The target was the DUF3168 domain-containing protein from Acinetobacter.

Target sequence: MNIPPIFPLLAQSPDVTNLISNPDGTIRAFRFGLADEGTEMPYVVWRNISGTSDNNIDDRPNGDQVVIQIDVYGTDDEIVDKLAKAARYAIELDCNVISYRDIDQDPITAEYHIGFDVMWLLPR

Starting minibinder sequence: MSELEKRIFESMLILSEIAMEGDRFIDELEKKGDKEKAEKIRERFNKIVNSLFQSLLKMLNAAKELEQ

Co-folded model of the target and the binder:
């Protein structure tokens, strides 16, 4: 597998889909920035953080590394924590979790949020 | 898992690869200085990719029901 398959891994996890499934058979898991205002909570978003590596000791670009930022939003702190743990569990066997952001509440929207970053080393 | 389910899941894996390659292409366009064009293409690309993932998921679930 050349890249992290975030959507399929989330979609295969009952612990994830039990929290983010819609009646029409879709799940509330979106590529970066697509969760519009009014999106039902909880939901998961992810994005590629291209070209960044804190361990870039040589001068080469980190083209062999992919870092994905995963964020979980919800109106209930227990549900957000549960979803973040489920999402991490669903994908952690295929990558390395390299950062965690503790639960926080947006001061404007009152939404709870947990985020974490994962890293892949792409096989050659 | 049935052969049909396997093929649908493999399509999701391929779509994940396409999405990452598209992201890299759009990032290169932005670095070349056409930031507005890159953002417009990025928005459209992301909407299409997300719709395709959701359609494949519906197809996978339908395939699972056929195998039951």

All structures and binding effects described here were computed, and only experiments could confirm them.

The first variant carried the binder mutations N46S and K58R, both in helix 2. N46 had hydrogen-bonded to target R31 and rested against target F32 and L34, while K58 had only grazed the target's D24–T26 loop. The pair was predicted to impair binding, so the starting design remained the running best. S46 touched only target F32, and R58 lay against target T26. Serine may have been too short to reach the partners of asparagine.

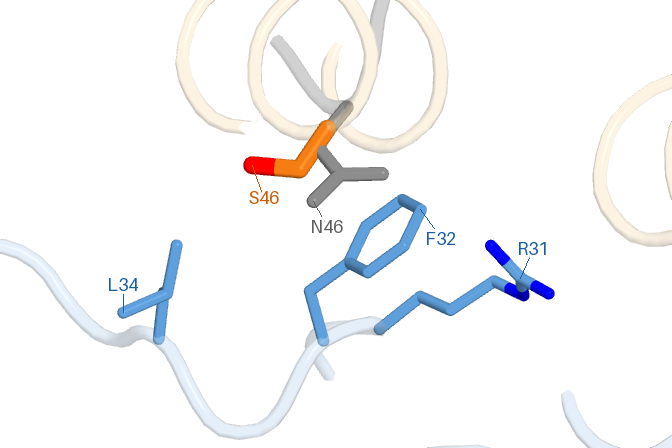
Binder mutation N46S, with the old side chain in gray, the new one in orange and target R31, F32 and L34 in blue. Here and below, any dashes link polar atoms that lie close in one sampled model; the text follows the consensus of the predictions, so the two can differ.

Next, R42F and F53M replaced binder residues that had leaned on target F32 and F7, respectively. This variant was inferior by the score and was dropped. M53 still met target F7, but F42 only skimmed target R31 and F32. Looser packing at position 42 was one possible cause, though the two effects could not be separated.

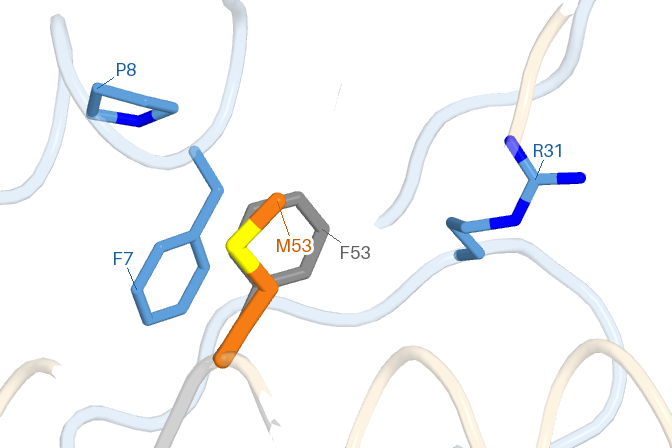
Binder mutation F53M beside target F7, P8 and R31.

M12G and F53Y altered both binder helices where they met target F7, with M12 also touching target P8. Together they were predicted to weaken binding greatly, and neither was kept. The binder could not be placed reliably on the target. Glycine removes a hydrophobic side chain and tends to destabilize helices, and the tyrosine hydroxyl may also have been hard to accommodate.

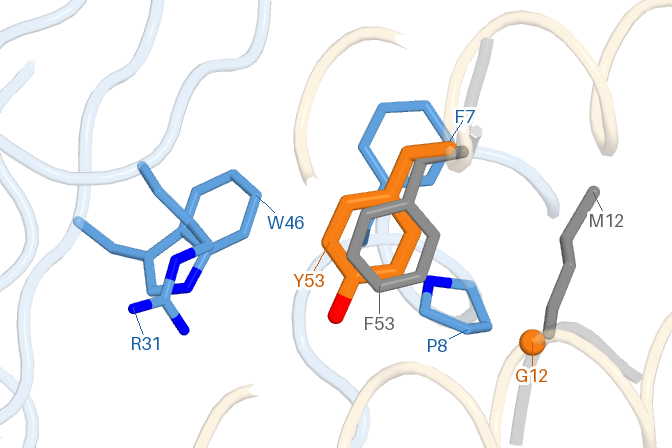
Binder mutations F53Y and M12G with target F7, P8, R31 and W46.

A19Q lengthened a binder residue that had brushed target R31, and N46F replaced one that had hydrogen-bonded to it. Predicted binding was essentially unchanged, and the starting design stayed. Q19 made only glancing contact with target R31 and W46, while F46 lay against target R31 and L34. Packing by the ring may have offset the lost hydrogen bond.

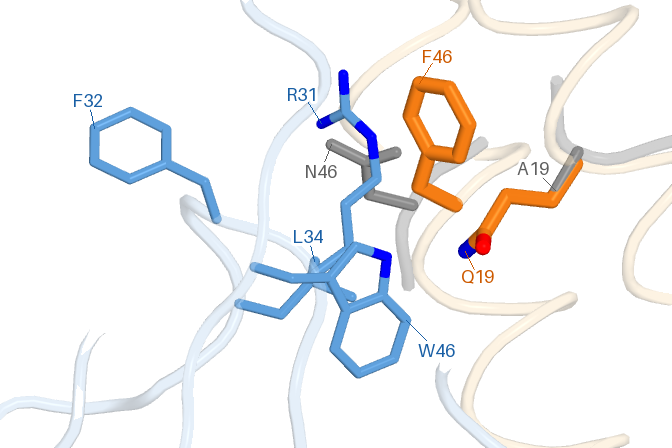
Binder mutations N46F and A19Q near target R31, F32, L34 and W46.

In binder helix 1, F9Y was paired with M20F. F9 had contacted target P8 and Q12, and M20 target I3 and N48. The variant was predicted to improve binding and became the running best. Both positions kept their partners, while Y9 added a hydrogen bond to target Q12 and F20 reached V66 and L122 on the target's strands. The ring probably covered this hydrophobic patch more fully, although either mutation could have supplied the gain.

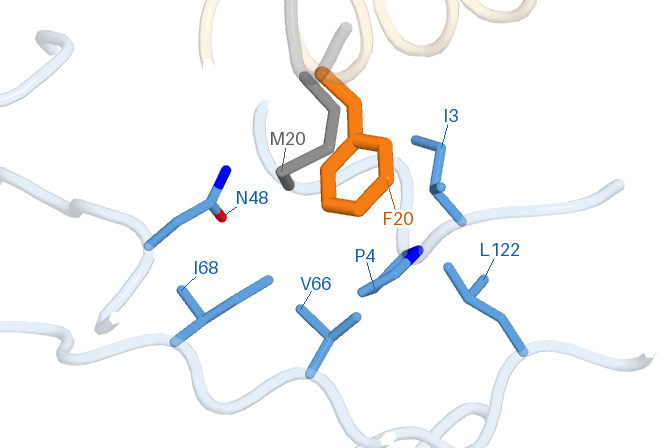
Binder mutation M20F among target residues including I3, N48, V66 and L122.

On that background came M12L and F53N, at binder positions then touching target P8 and F7, respectively. The result was superior by the score, and both mutations were carried forward. L12 contacted target F7 as well as P8, and N53 still reached F7. Leucine may have fitted this surface more snugly, or a smaller residue at 53 may have eased crowding around the target's ring.

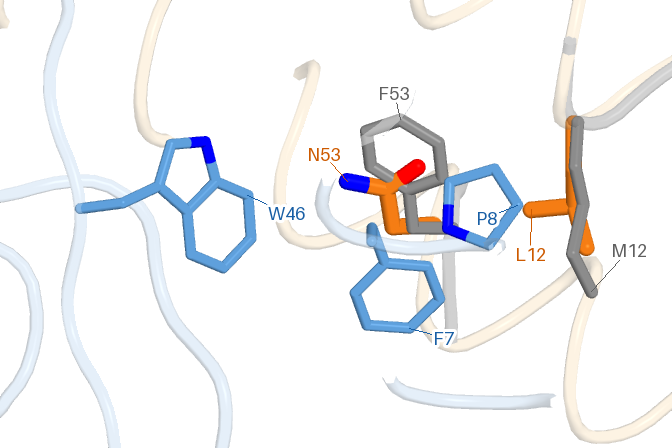
Binder mutations M12L and F53N with target F7, P8 and W46.

K31R changed a binder residue with no lasting target contact, while N53F restored the ring where asparagine had met target F7. The combination was predicted to diminish binding and was set aside. Binder R31 found no stable partner, whereas F53 touched target F7 and W46. Position 53 was thus the likelier cause, suggesting that more contact there need not mean a better fit.

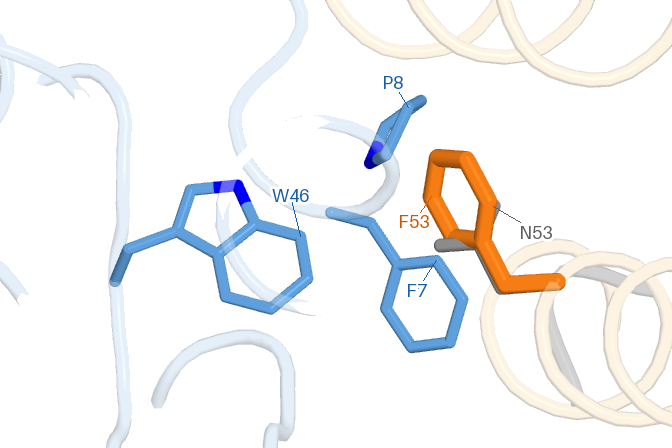
Binder mutation N53F beside target F7, P8 and W46.

Another variant combined L13S with K31T. Binder L13 had rested on target P5 and P8, while K31 had no steady role at the interface. These mutations were predicted to weaken binding, leaving the running best in place. S13 hardly reached target P5, and T31 remained unengaged. A small polar side chain was probably a poor substitute for leucine against the nonpolar proline rings.

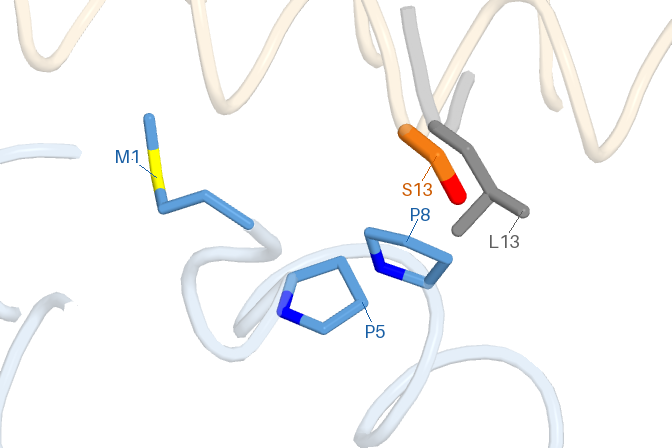
Binder mutation L13S near target M1, P5 and P8.

N46E and Q54R put charges in place of two binder amides. N46 had hydrogen-bonded to target R31 and touched L34, while Q54 had lain against target F7 and T26 and hydrogen-bonded to the backbone of target I27. The variant was far inferior by the score and was discarded. No dependable pose emerged to explain this, but arginine may have been unable to reproduce glutamine's fit against the backbone.

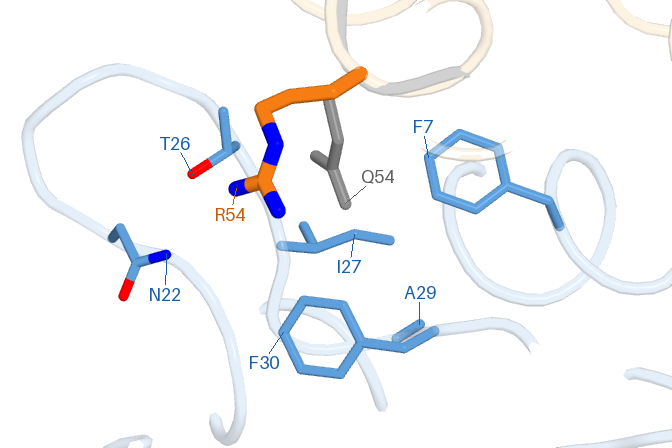
Binder mutation Q54R, laid onto the earlier design's pose, near target F7, T26 and I27.

N50Y and Q54W introduced aromatic rings where binder N50 had touched target L34 and binder Q54 had bonded to the target's I27 backbone. The pair was predicted to impair binding severely, so the running best stood. The binder's placement was again uncertain. Two bulky rings may have crowded the target's surface, and tryptophan could not offer the same hydrogen-bonding geometry as glutamine.

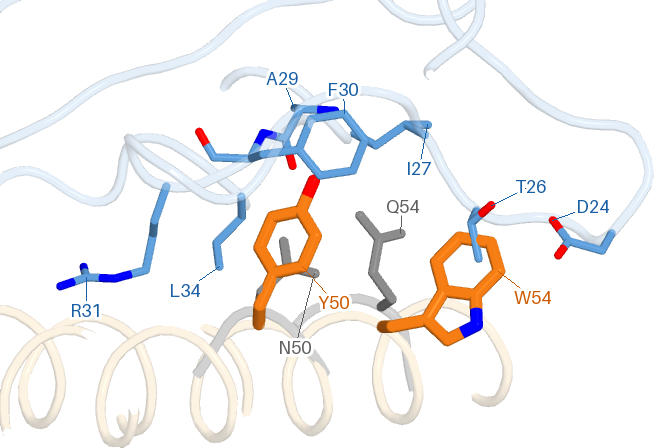
Binder mutations Q54W and N50Y, laid onto the earlier design's pose, near target T26, I27, F30 and L34.

D23Y, at the binder aspartate that had formed a salt bridge with target R31, was tried with Q54I, at the glutamine beside target F7, T26 and I27. They were predicted to diminish binding sharply and were not retained. The modelled complex was too uncertain to show contacts. Tyrosine lacks the negative charge and isoleucine the amide, so two polar anchors were probably lost at once.

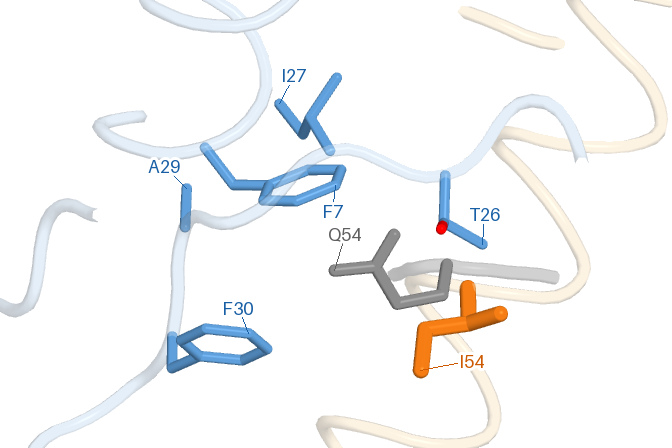
Binder mutation Q54I, laid onto the earlier design's pose, with target F7, T26 and I27.

A19G trimmed the binder alanine that had grazed target R31, and N53F enlarged the residue against target F7. By the score this was roughly a tie, and the running best was retained. G19 stayed at the fringe of the interface, while F53 contacted target F7, R31 and W46. Since N53F had fared worse alongside K31R, glycine may have compensated for a cost of the ring.

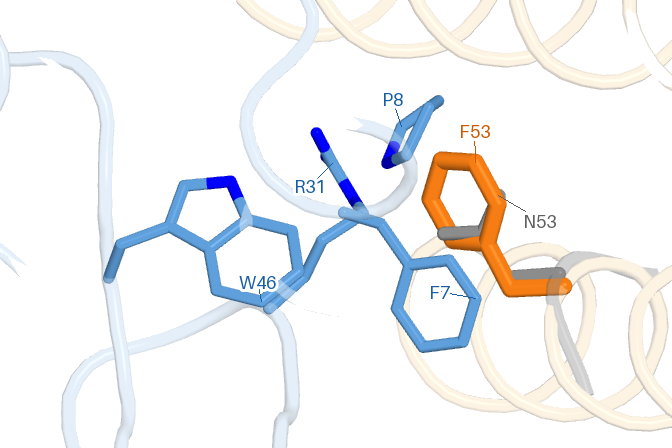
Binder mutation N53F with target F7, P8, R31 and W46.

Two binder leucines were then exchanged through L12F and L57F. L12 had touched target F7 and P8, and L57 target F7, A11 and I27. The variant was inferior by the score and went no further. Both rings kept the leucines' partners, but binder Y9 lost its packing against target Q12. The added bulk may have shifted the helices without reaching new surface at either position.

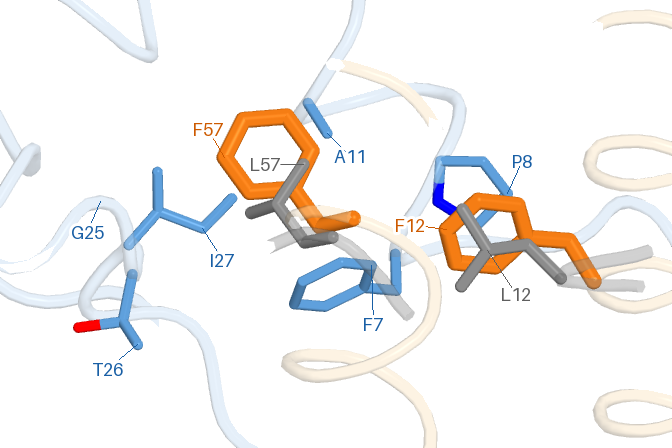
Binder mutations L57F and L12F around target F7, P8, A11 and I27.

D23S and N53M changed the binder's salt-bridge partner for target R31 and one of its contacts with target F7. This pairing was predicted to weaken binding substantially and was rejected. S23 hydrogen-bonded to target R31, and M53 still touched target F7. A neutral hydrogen bond probably could not replace the charge pair, although methionine may have shared the blame.

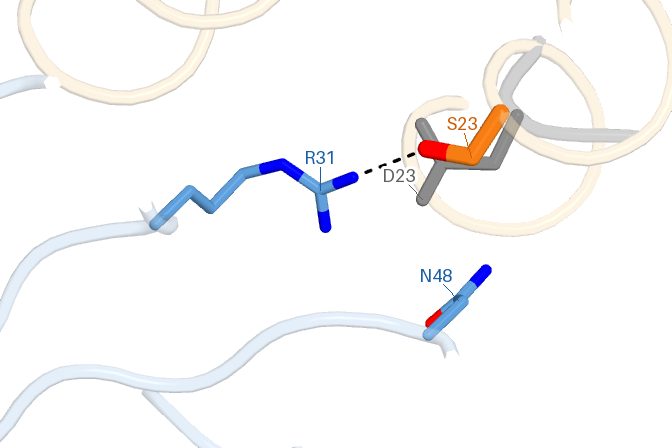
Binder mutation D23S beside target R31 and N48.

N53H, again at the binder residue facing target F7, was combined with L60F, at a position without persistent target contact. The mutations were predicted to impair binding, and the running best was unchanged. H53 reached target F7, R31 and W46, while F60 found no steady partner. As with phenylalanine, a ring at 53 broadened contact without evident benefit.

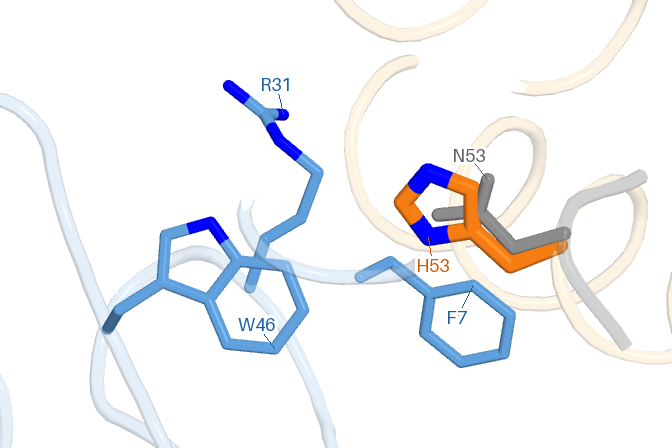
Binder mutation N53H with target F7, R31 and W46.

Y9F removed the hydroxyl from the binder ring lying on target P8 and Q12, and A19G removed the methyl group near target R31. The variant was predicted to boost binding and became the running best. Contacts at both positions stayed much the same, but binder D23 now rested against target N48 and binder N50 against target R31. Y9 had already lost its hydrogen bond to target Q12, so its hydroxyl was probably dispensable, and glycine may have let the helices settle closer to the target.

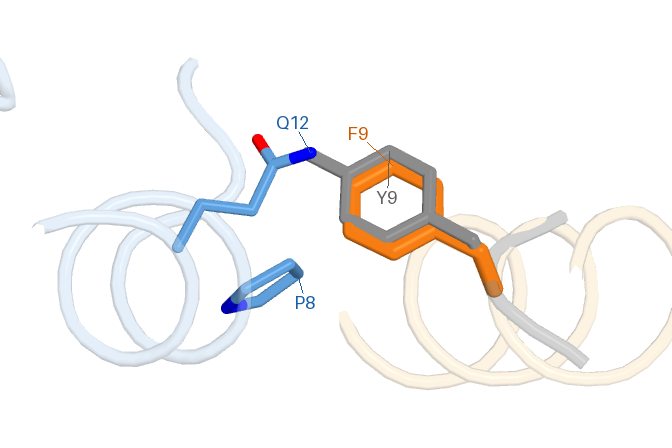
Binder mutation Y9F beside target P8 and Q12.

N46F and Q54H followed, replacing the binder amides that had hydrogen-bonded to target R31 and the target's I27 backbone. The outcome was far inferior by the score, and neither was adopted. H54 preserved the backbone bond and added contact with target F30. F46 lay against target R31 and F32 without a hydrogen bond, and binder D23 lost its salt bridge to that arginine. Disruption there was a plausible cause, but N46F had been tolerated in an earlier pairing, so histidine or the changed background probably mattered too.

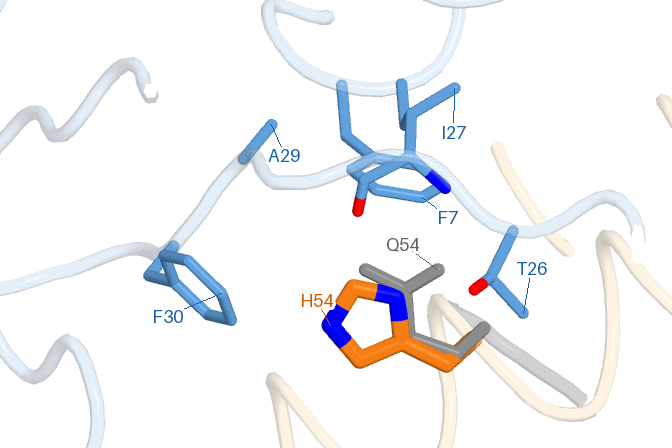
Binder mutation Q54H near target F7, T26, I27 and F30.

N50Y was also tested with N53F. By then binder N50 lay against target F30 and R31 and hydrogen-bonded to the latter's backbone, while binder N53 touched target F7. The two were predicted to diminish binding greatly and were left out. Y50 contacted target F30 and L34 but made no backbone bond, and F53 met only target F7. Losing that bond likely added to any cost of the ring at 53.

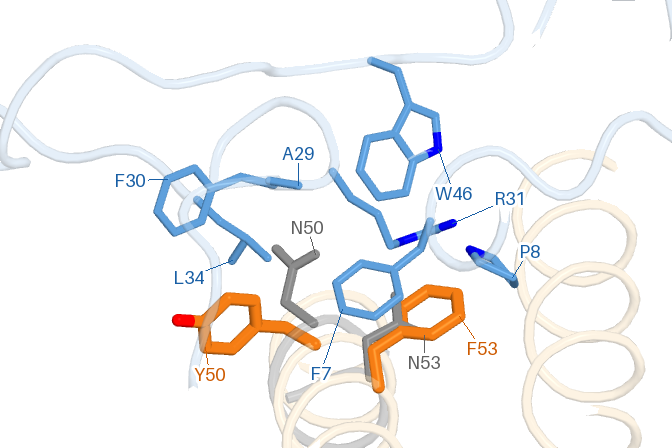
Binder mutations N50Y and N53F with target residues including F7, F30, R31 and L34.

The best design overall was the one produced by Y9F and A19G. With position 9 back to phenylalanine, it differed from the start by M12L, A19G, M20F and F53N. It was far superior to the starting design by the score, and its interface was modelled with confidence.

Final minibinder sequence: MSELEKRIFESLLILSEIGFEGDRFIDELEKKGDKEKAEKIRERFNKIVNSLNQSLLKMLNAAKELEQ

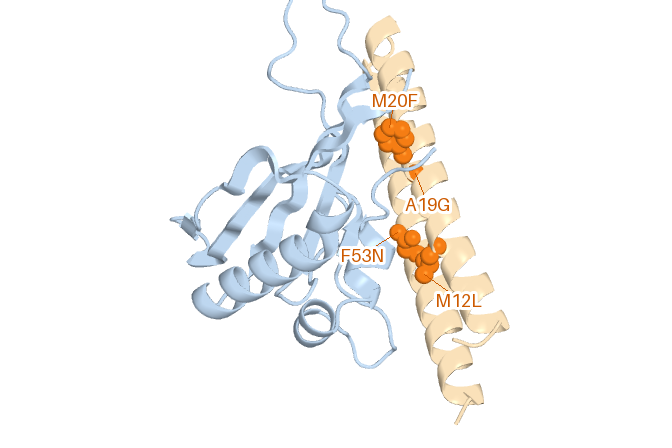
The final complex, with the target in pale blue, the binder in pale orange and side chains that differ from the start as orange spheres.

For this target, the predictions favored a binder that covered two hydrophobic areas. Around target P5, F7 and P8, that meant an aromatic ring at binder position 9 and leucines at 12, 13 and 57. At the patch formed by target M1, I3, V66, W120 and L122, it meant phenylalanine at binder position 20. Compact residues were preferred at two other binder positions, asparagine at 53 and, more tentatively, glycine at 19.

The favored polar contacts centered on target R31, which took a salt bridge from binder D23, a hydrogen bond from binder N46 and a bond to its backbone from binder N50. Binder Q54 anchored the backbone of target I27, and every variant that replaced D23, N50 or Q54 was predicted to bind far more weakly.

Because mutations came in pairs, these individual preferences remained inferences. Taken together, the predictions favored keeping the binder's acid at 23 and amides at 46, 50 and 54, while avoiding very small residues at 12 and 13 and added rings at 12, 50, 53, 54 and 57.